# Point mutations in a minibinder against a Saprospiraceae transporter

The target is a transporter from a Saprospiraceae bacterium.

Target sequence: MRILTGVAMVLFCLQLSAQELITDRPDQTESAWTVPLKALQIESGVSLHRADNKLTFQVLQNVWRYSPVSRLEVRLTSGLTIKAHEARITQTSFDNLEAGLKFQFAEGKVPLALLSHLILPTGTLDAQSGLFCKLLWSHHLGPYLNVGYNVGMEYARDQPLKYNYSLSLSTSLTSHLGYYLEPFGTFGELHAWDTGLTYLVTPNVQLDFSMGFSFSAAYNYYAFGCSWRIPHQPTHF

Starting binder sequence: KLRVDVFKPLGKRSSYRNEASVYVIDEETGDITLLGEDPNYRWVAESSSIVELTIEAESIDDAIKKLEEKGVRPVKR

Folding the sequences together gives this model.
């Protein structure tokens, strides 16, 4: 009786602490899930993009995600970009802030959500106004296989509309280690692939590493990040 | 004589999807200038298929003309 009660209590505690951490990093595909009610989730990273002697570092990239009510997530993004050519830093600038919403329409076997970001003209050298919207689907195909896909549109002031897609195929290699493969691109123009690993350090902290490439250009990128969830704690007494 | 290198990284952040870095290299001196440091203008690559591009030009005006022919153009900030 006492041993069985102890085991049941441990399993129950593990279940309470094991609420699945679902990140939008490192994929190009955004998940159809909002963060937990009243939880704050911060997804941070860096990336290195290279074509021949041209380098672009994207650093201090952050997405702040918070759901004030169920199924509605507010988002803020920020970042800094360093451009270099032939090993010389030529520019450093703050990126345009983005303010966004993710709204989940449907749950069940195929969750469906809408994501929209307003691009604010706050960049120090690259100020731009714009808007993007995406429809998001996520499939949980058993405990080890996930499929996510997005279709979207992107508008920037004085630029033509673009339509984009992504499809993420992911699996759990272990209870802590995930792998994904992802075709993505812009309809009628560009198609690329990326792949990466995720490592769950704690139930609320995940590391990631990824790389991407395009078959149509001598271009690749590498990214590393960390996603951290601060769960909502009950009001103390 | 100038060499003009264009780079537009791919990425999730929509603020960089069409914006391009335009480097002008003087082939005699090796001086590198980044066009788009003008506070009123920036460069965009209108096609997403333009990730990187290299052209040759005789002058800055010639470079601008050739870039626009390739769909890389200045826009007001």

Nothing here is measured by assay; all structures and effects on binding are model predictions.

## Trial 1: R17Y

For R17Y, the predicted verdict is neutral. Binder loop residue R17 forms a salt bridge with target E154, whereas tyrosine rests against target I119. The new nonpolar contact may offset the lost charge pair, or neither may contribute much. The starting design remains the incumbent.

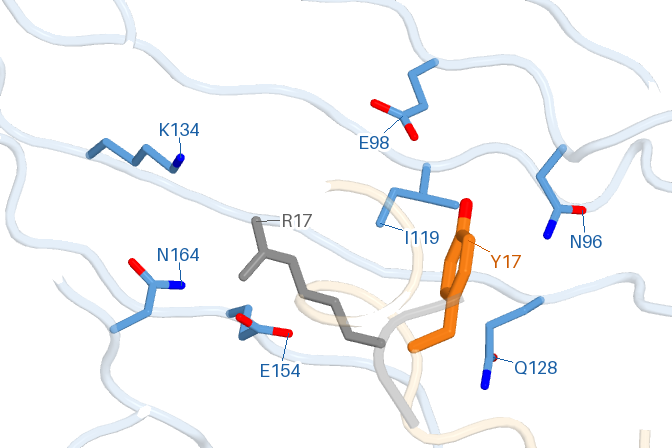
R17Y, with the old side chain in gray, the new one in orange, and target residues including I119 and E154 in blue. In every panel, a dashed line is a polar contact in that particular model; the description keeps to bonds found in a majority of the models.

## Trial 2: R3G

The R3G substitution sharply reduces predicted affinity for the target. In the binder's first strand, R3 forms a salt bridge with target E86; with glycine, the binder cannot be placed reliably. Loss of the charge pair is a plausible cause, and glycine may also loosen the strand. R3 is retained.

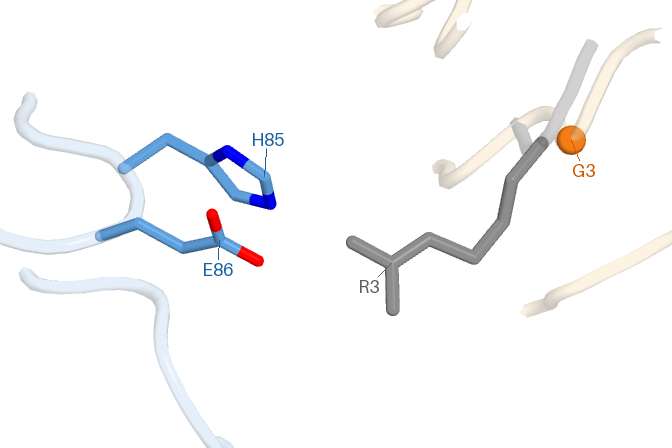
R3G beside target H85 and E86.

## Trial 3: L34R

Compared with the incumbent, the binder carrying L34R shows a large loss of predicted affinity. L34, in the binder's third strand, lies against target T90 and Q91. The mutant yields no dependable bound structure, so a poor fit for the long, positive side chain is only an inference. The mutation is discarded.

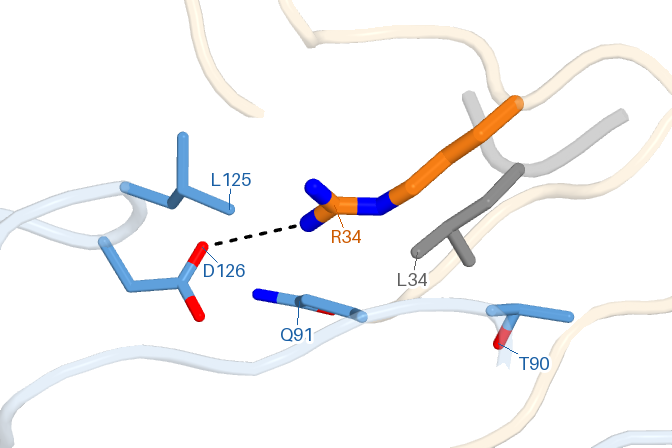
L34R with target T90, Q91, L125 and D126.

## Trial 4: S21D

When S21D is introduced, the modelled complex is weaker. In the binder's second strand, serine's hydrogen bond to target K83 becomes a salt bridge, while binder K12 loses its packing against target E30. The new charge pair may not repay that loss and the cost of desolvating a carboxylate. S21 stays.

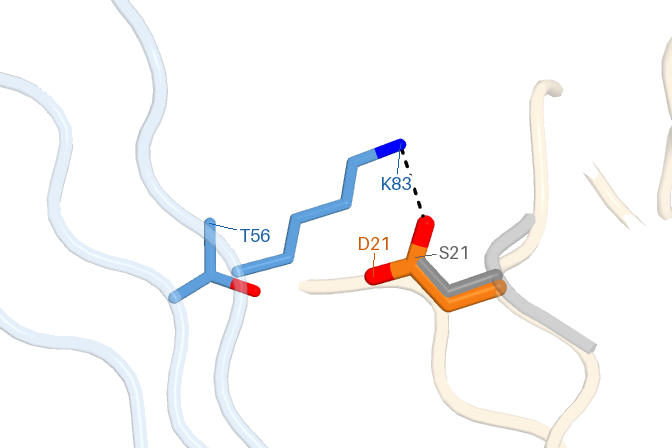
S21D with target T56 and K83.

## Trial 5: F7Y

The computed verdict on F7Y is a large loss. F7, in the binder's first strand, nestles among target H49, R50, A51, K54, L55 and Y219. Tyrosine adds only a hydroxyl, yet the binding mode becomes uncertain, suggesting that this site lacks room or a hydrogen-bond partner for it. The incumbent is unchanged.

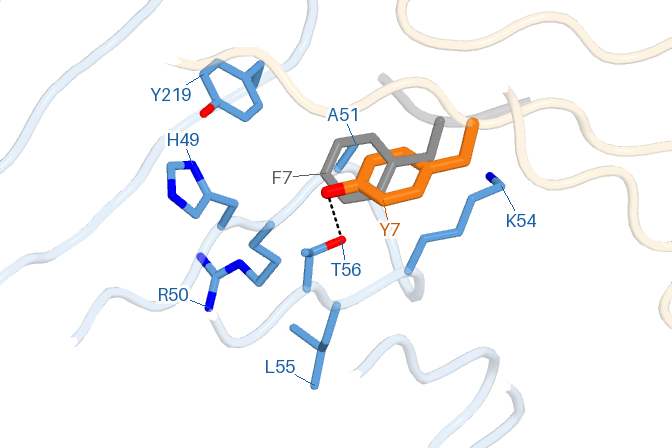
F7Y among target H49, R50, A51, K54, L55 and Y219.

## Trial 6: S49T

The S49T substitution lowers predicted affinity. Binder loop residue S49 only grazes target E189 and L190, while threonine presses more closely against E189. The added contact does not explain the loss, although a branched side chain might suit this loop less well. Serine is kept.

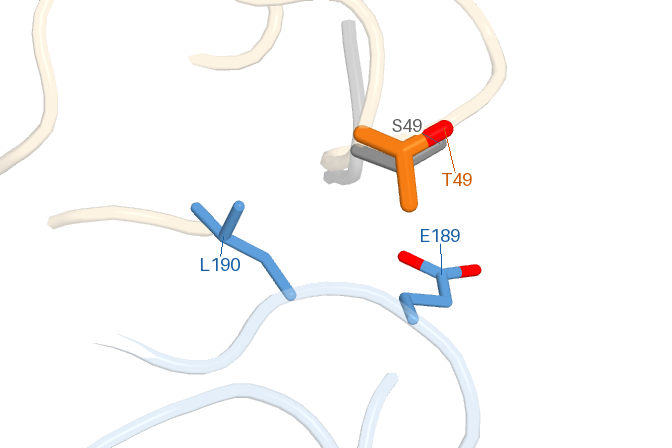
S49T beside target E189 and L190.

## Trial 7: R13T

Relative to the incumbent, the binder carrying R13T shows essentially no change in predicted affinity. This loop position trades a marginal contact with target Q61 for another with target E98, and binder N18 loses its hydrogen bond to target Q159. Neither arginine nor threonine appears to contribute much here, and the incumbent stands.

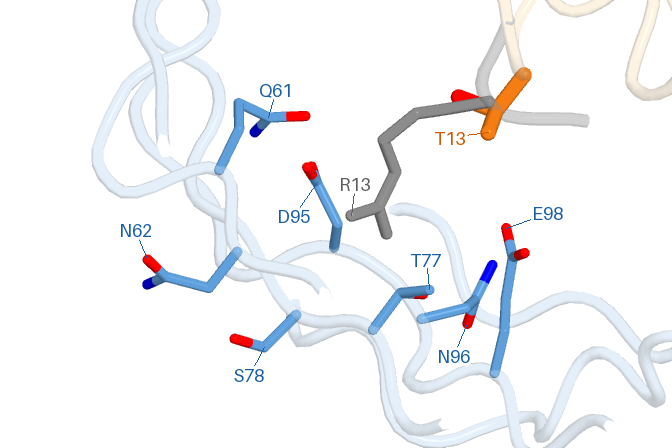
R13T with target residues including Q61, N62 and E98.

## Trial 8: E52N

When E52N is introduced, the complex is predicted to be tighter. In the binder's fifth strand, E52 contacts target A51 and forms a salt bridge with target K54. Asparagine keeps the A51 contact and hydrogen-bonds to target D52 and K54, while the backbone of binder V6 gains a hydrogen bond to K54. A neutral amide, both donor and acceptor, probably suits this mixed-charge patch better than a carboxylate. The mutant becomes the incumbent.

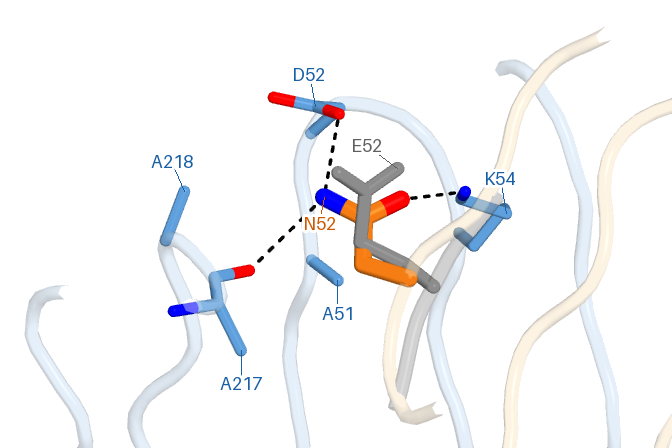
E52N with target A51, D52, K54, A217 and A218.

## Trial 9: N52F

For N52F, the predicted verdict is a large loss. Phenylalanine cannot reproduce the hydrogen bonds from binder N52 to target D52 and K54, and no trustworthy complex emerges. Together with the glutamate result, this suggests that the position prefers a compact, neutral, polar side chain. N52 is retained.

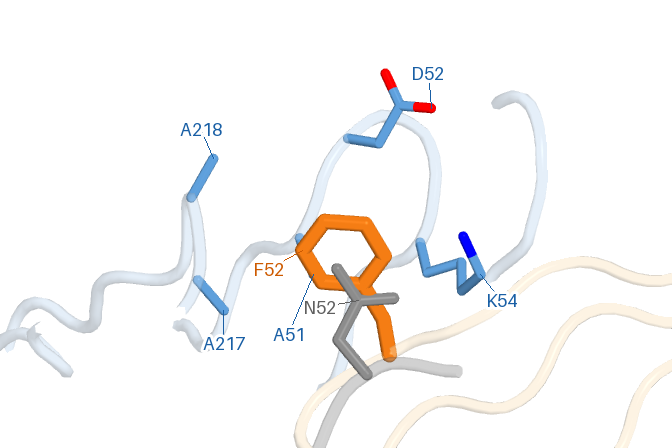
N52F with target residues including A51, D52 and K54.

## Trial 10: R3Y

The R3Y substitution greatly reduces computed affinity. The first-strand salt bridge to target E86 disappears, and tyrosine finds no stable partner. Elsewhere, binder R42 exchanges packing against target Q128 for a salt bridge with target D158, and binder S48 loses its hold on target T186. Since both glycine and tyrosine fare poorly, arginine's charge pair is probably what matters. R3 stays.

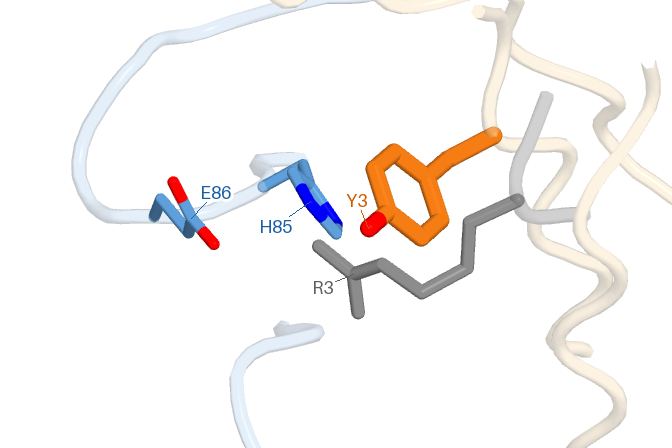
R3Y beside target H85 and E86.

## Trial 11: I32V

Compared with the incumbent, the binder carrying I32V has about the same predicted affinity. In the binder's third strand, I32 touches target H85 and R88. The shorter valine keeps only H85, while binder L34 gains contact with target T90. The extra methyl group seems dispensable, but the mutation is not carried forward.

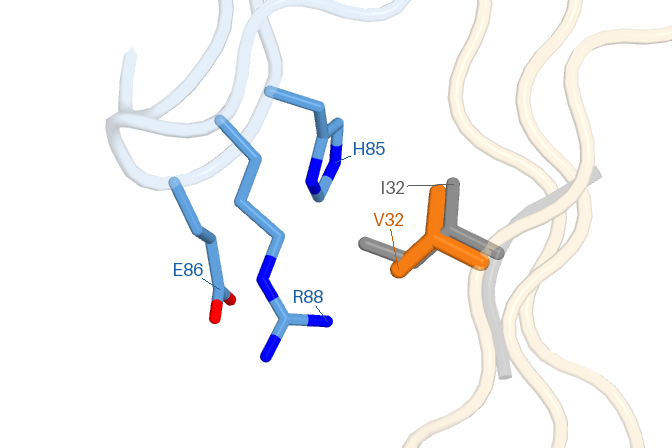
I32V with target H85, E86 and R88.

## Trial 12: Y23W

When Y23W is introduced, the modelled complex is tighter. Y23, in the binder's second strand, lies against target K54, H85 and T90. Tryptophan preserves these contacts, reaches target A84 and hydrogen-bonds to T90, so the larger ring and its NH donor plausibly complement this surface better. Binder S49 also gains a hydrogen bond to the backbone of target E189, while binder R42 loses packing against target Q128. Y23W joins E52N in the incumbent.

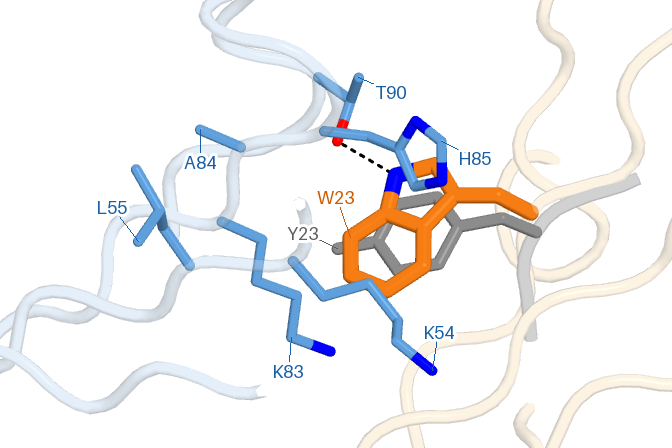
Y23W with target residues including K54, A84, H85 and T90.

## Trial 13: K12N

The computed verdict on K12N is a loss. Binder loop residue K12 hydrogen-bonds to the backbone of target D24 and D27, engages target Q28 through its own backbone, and forms a salt bridge with target E30. Asparagine merely brushes target Q28, Q58 and Q61, probably lacking the reach and charge for this acidic loop. Binder R13 takes over the E30 salt bridge, apparently without fully compensating, and binder V75 loses contact with target D158. K12 is kept.

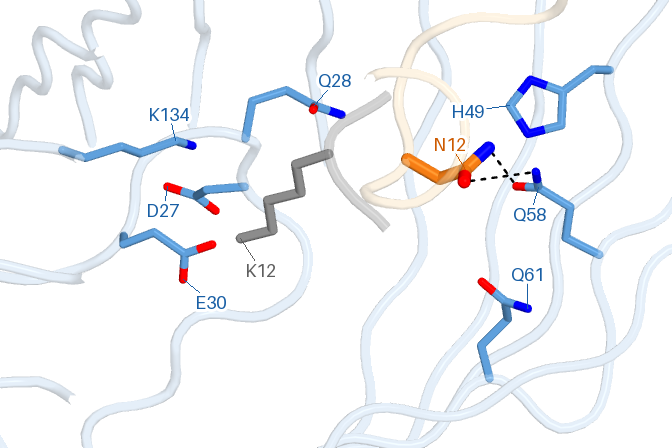
K12N with target residues including D27, Q28, E30, Q58 and Q61.

## Trial 14: F7Y

The F7Y substitution, now made alongside E52N and Y23W, strongly reduces predicted affinity. Binder F7 still occupies the site lined by target H49, R50, A51, K54, L55 and Y219, and tyrosine again leaves the binder's placement unresolved. The recurrence supports a local intolerance of the hydroxyl. The incumbent stands.

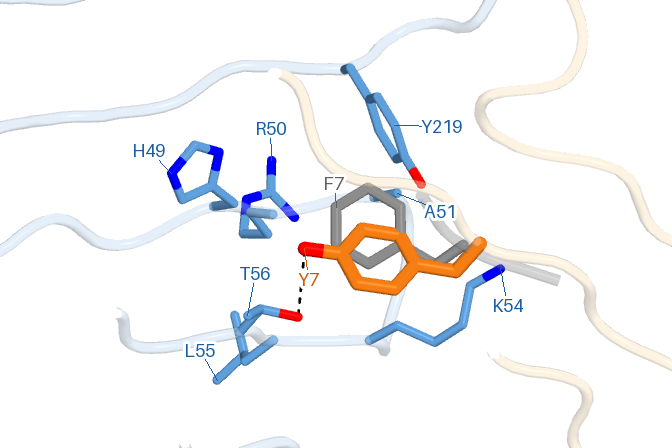
F7Y with target residues including H49, A51, K54 and Y219.

## Trial 15: L34D

Relative to the incumbent, the binder carrying L34D shows a gain in predicted affinity. Where leucine only leans on target T90 and Q91, aspartate hydrogen-bonds to both and stays against T90. Binder D5 gains a salt bridge with target K54, and the backbones of binder G36 and L53 gain hydrogen bonds to target Q91 and K54, respectively. A short acceptor appears to suit these polar residues better than leucine or the long, positive arginine. L34D is carried forward.

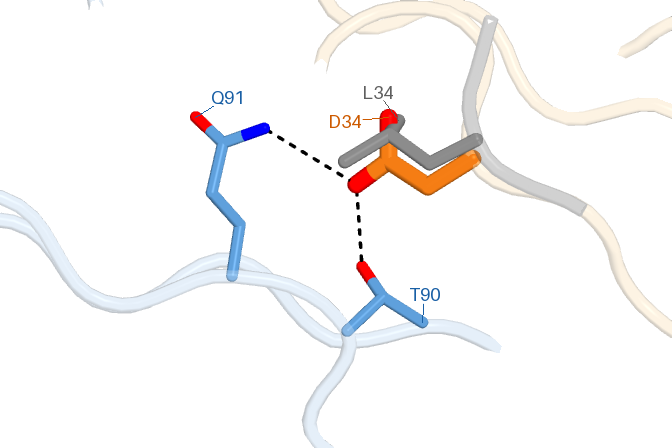
L34D beside target T90 and Q91.

## Trial 16: R13Y

When R13Y is introduced, the complex is predicted to be about as tight as before. Binder R13 skims target Q58, Q61, N62 and V63; tyrosine settles against V63, while the backbone of binder E46 loses a hydrogen bond to target K162. As with threonine, this loop position appears tolerant. The incumbent keeps R13.

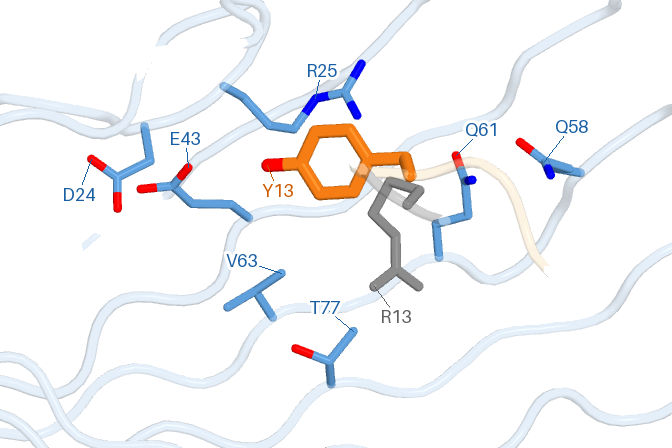
R13Y with target residues including Q58, Q61 and V63.

## Trial 17: E19D

For E19D, the predicted verdict is neutral. Binder loop residue E19 forms a salt bridge with target K83 but also lies against the like-charged target D126. Aspartate loses the bridge and remains near D126, and binder N18 loses its hydrogen bond to target Q159. These interactions may be worth little, since the contacts alone would suggest a loss. E19 stays.

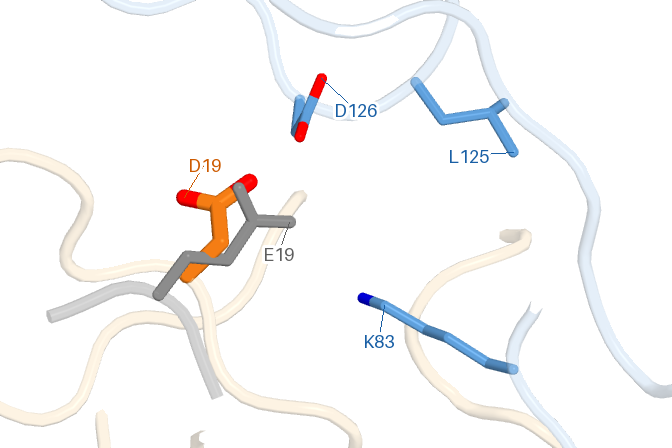
E19D with target K83, L125 and D126.

## Trial 18: R17T

The R17T substitution is neutral with respect to predicted affinity. Binder R17 pairs with target E154, touches target A156 and bonds through its backbone to target Q159; threonine has only faint contact with target N96 and Q128. Binder N18 and S48 gain hydrogen bonds to target K162, and binder R42 meets Q128, while binder V75 parts from target D158. As with tyrosine, alternative contacts may compensate. The mutation is not adopted.

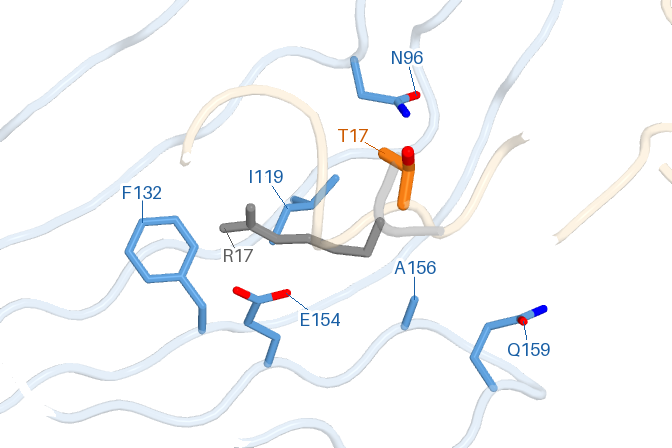
R17T with target residues including N96, E154, A156 and Q159.

## Final design

The best design combines Y23W, L34D and E52N. It is predicted to bind far better than the starting design, and its interface is modelled with confidence.

Final binder sequence: KLRVDVFKPLGKRSSYRNEASVWVIDEETGDITDLGEDPNYRWVAESSSIVNLTIEAESIDDAIKKLEEKGVRPVKR

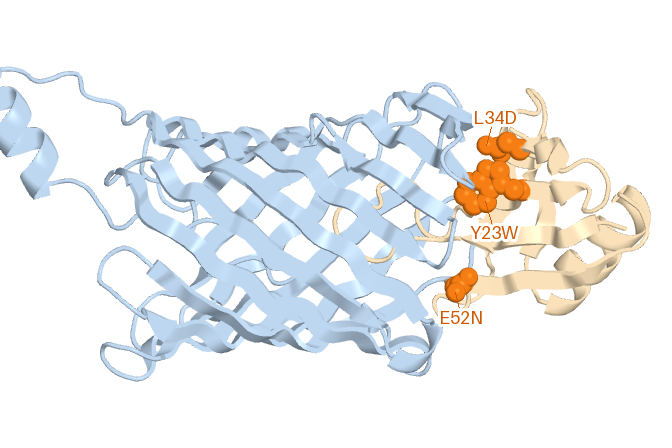
The whole final complex, with the target in pale blue, the binder in pale orange, and the side chains that differ from the start as orange spheres.

## What the predictions favor

Binder R3, F7 and K12 appear to anchor the interface. The predictions favor arginine at position 3 opposite target E86, an unsubstituted phenyl ring at position 7 among target H49, A51, K54 and Y219, and a long, positive side chain at position 12 for the target's acidic D24–E30 loop.

Along the target's strands, they favor well-matched hydrogen bonding: tryptophan at binder position 23 against target A84, H85 and T90, aspartate at position 34 for target T90 and Q91, and asparagine at position 52 beside target K54. In the final model that asparagine bonds to the backbone of target A217 in place of target D52, making K54 its more consistent partner.

The predictions disfavor glycine or tyrosine at binder position 3, tyrosine at 7, asparagine at 12, arginine at 34 and phenylalanine at 52. They also prefer serine to aspartate at 21 and to threonine at 49, so an added salt bridge or closer contact need not improve a design. Binder positions 13, 17, 19 and 32 tolerate the replacements tried, with no predicted gain.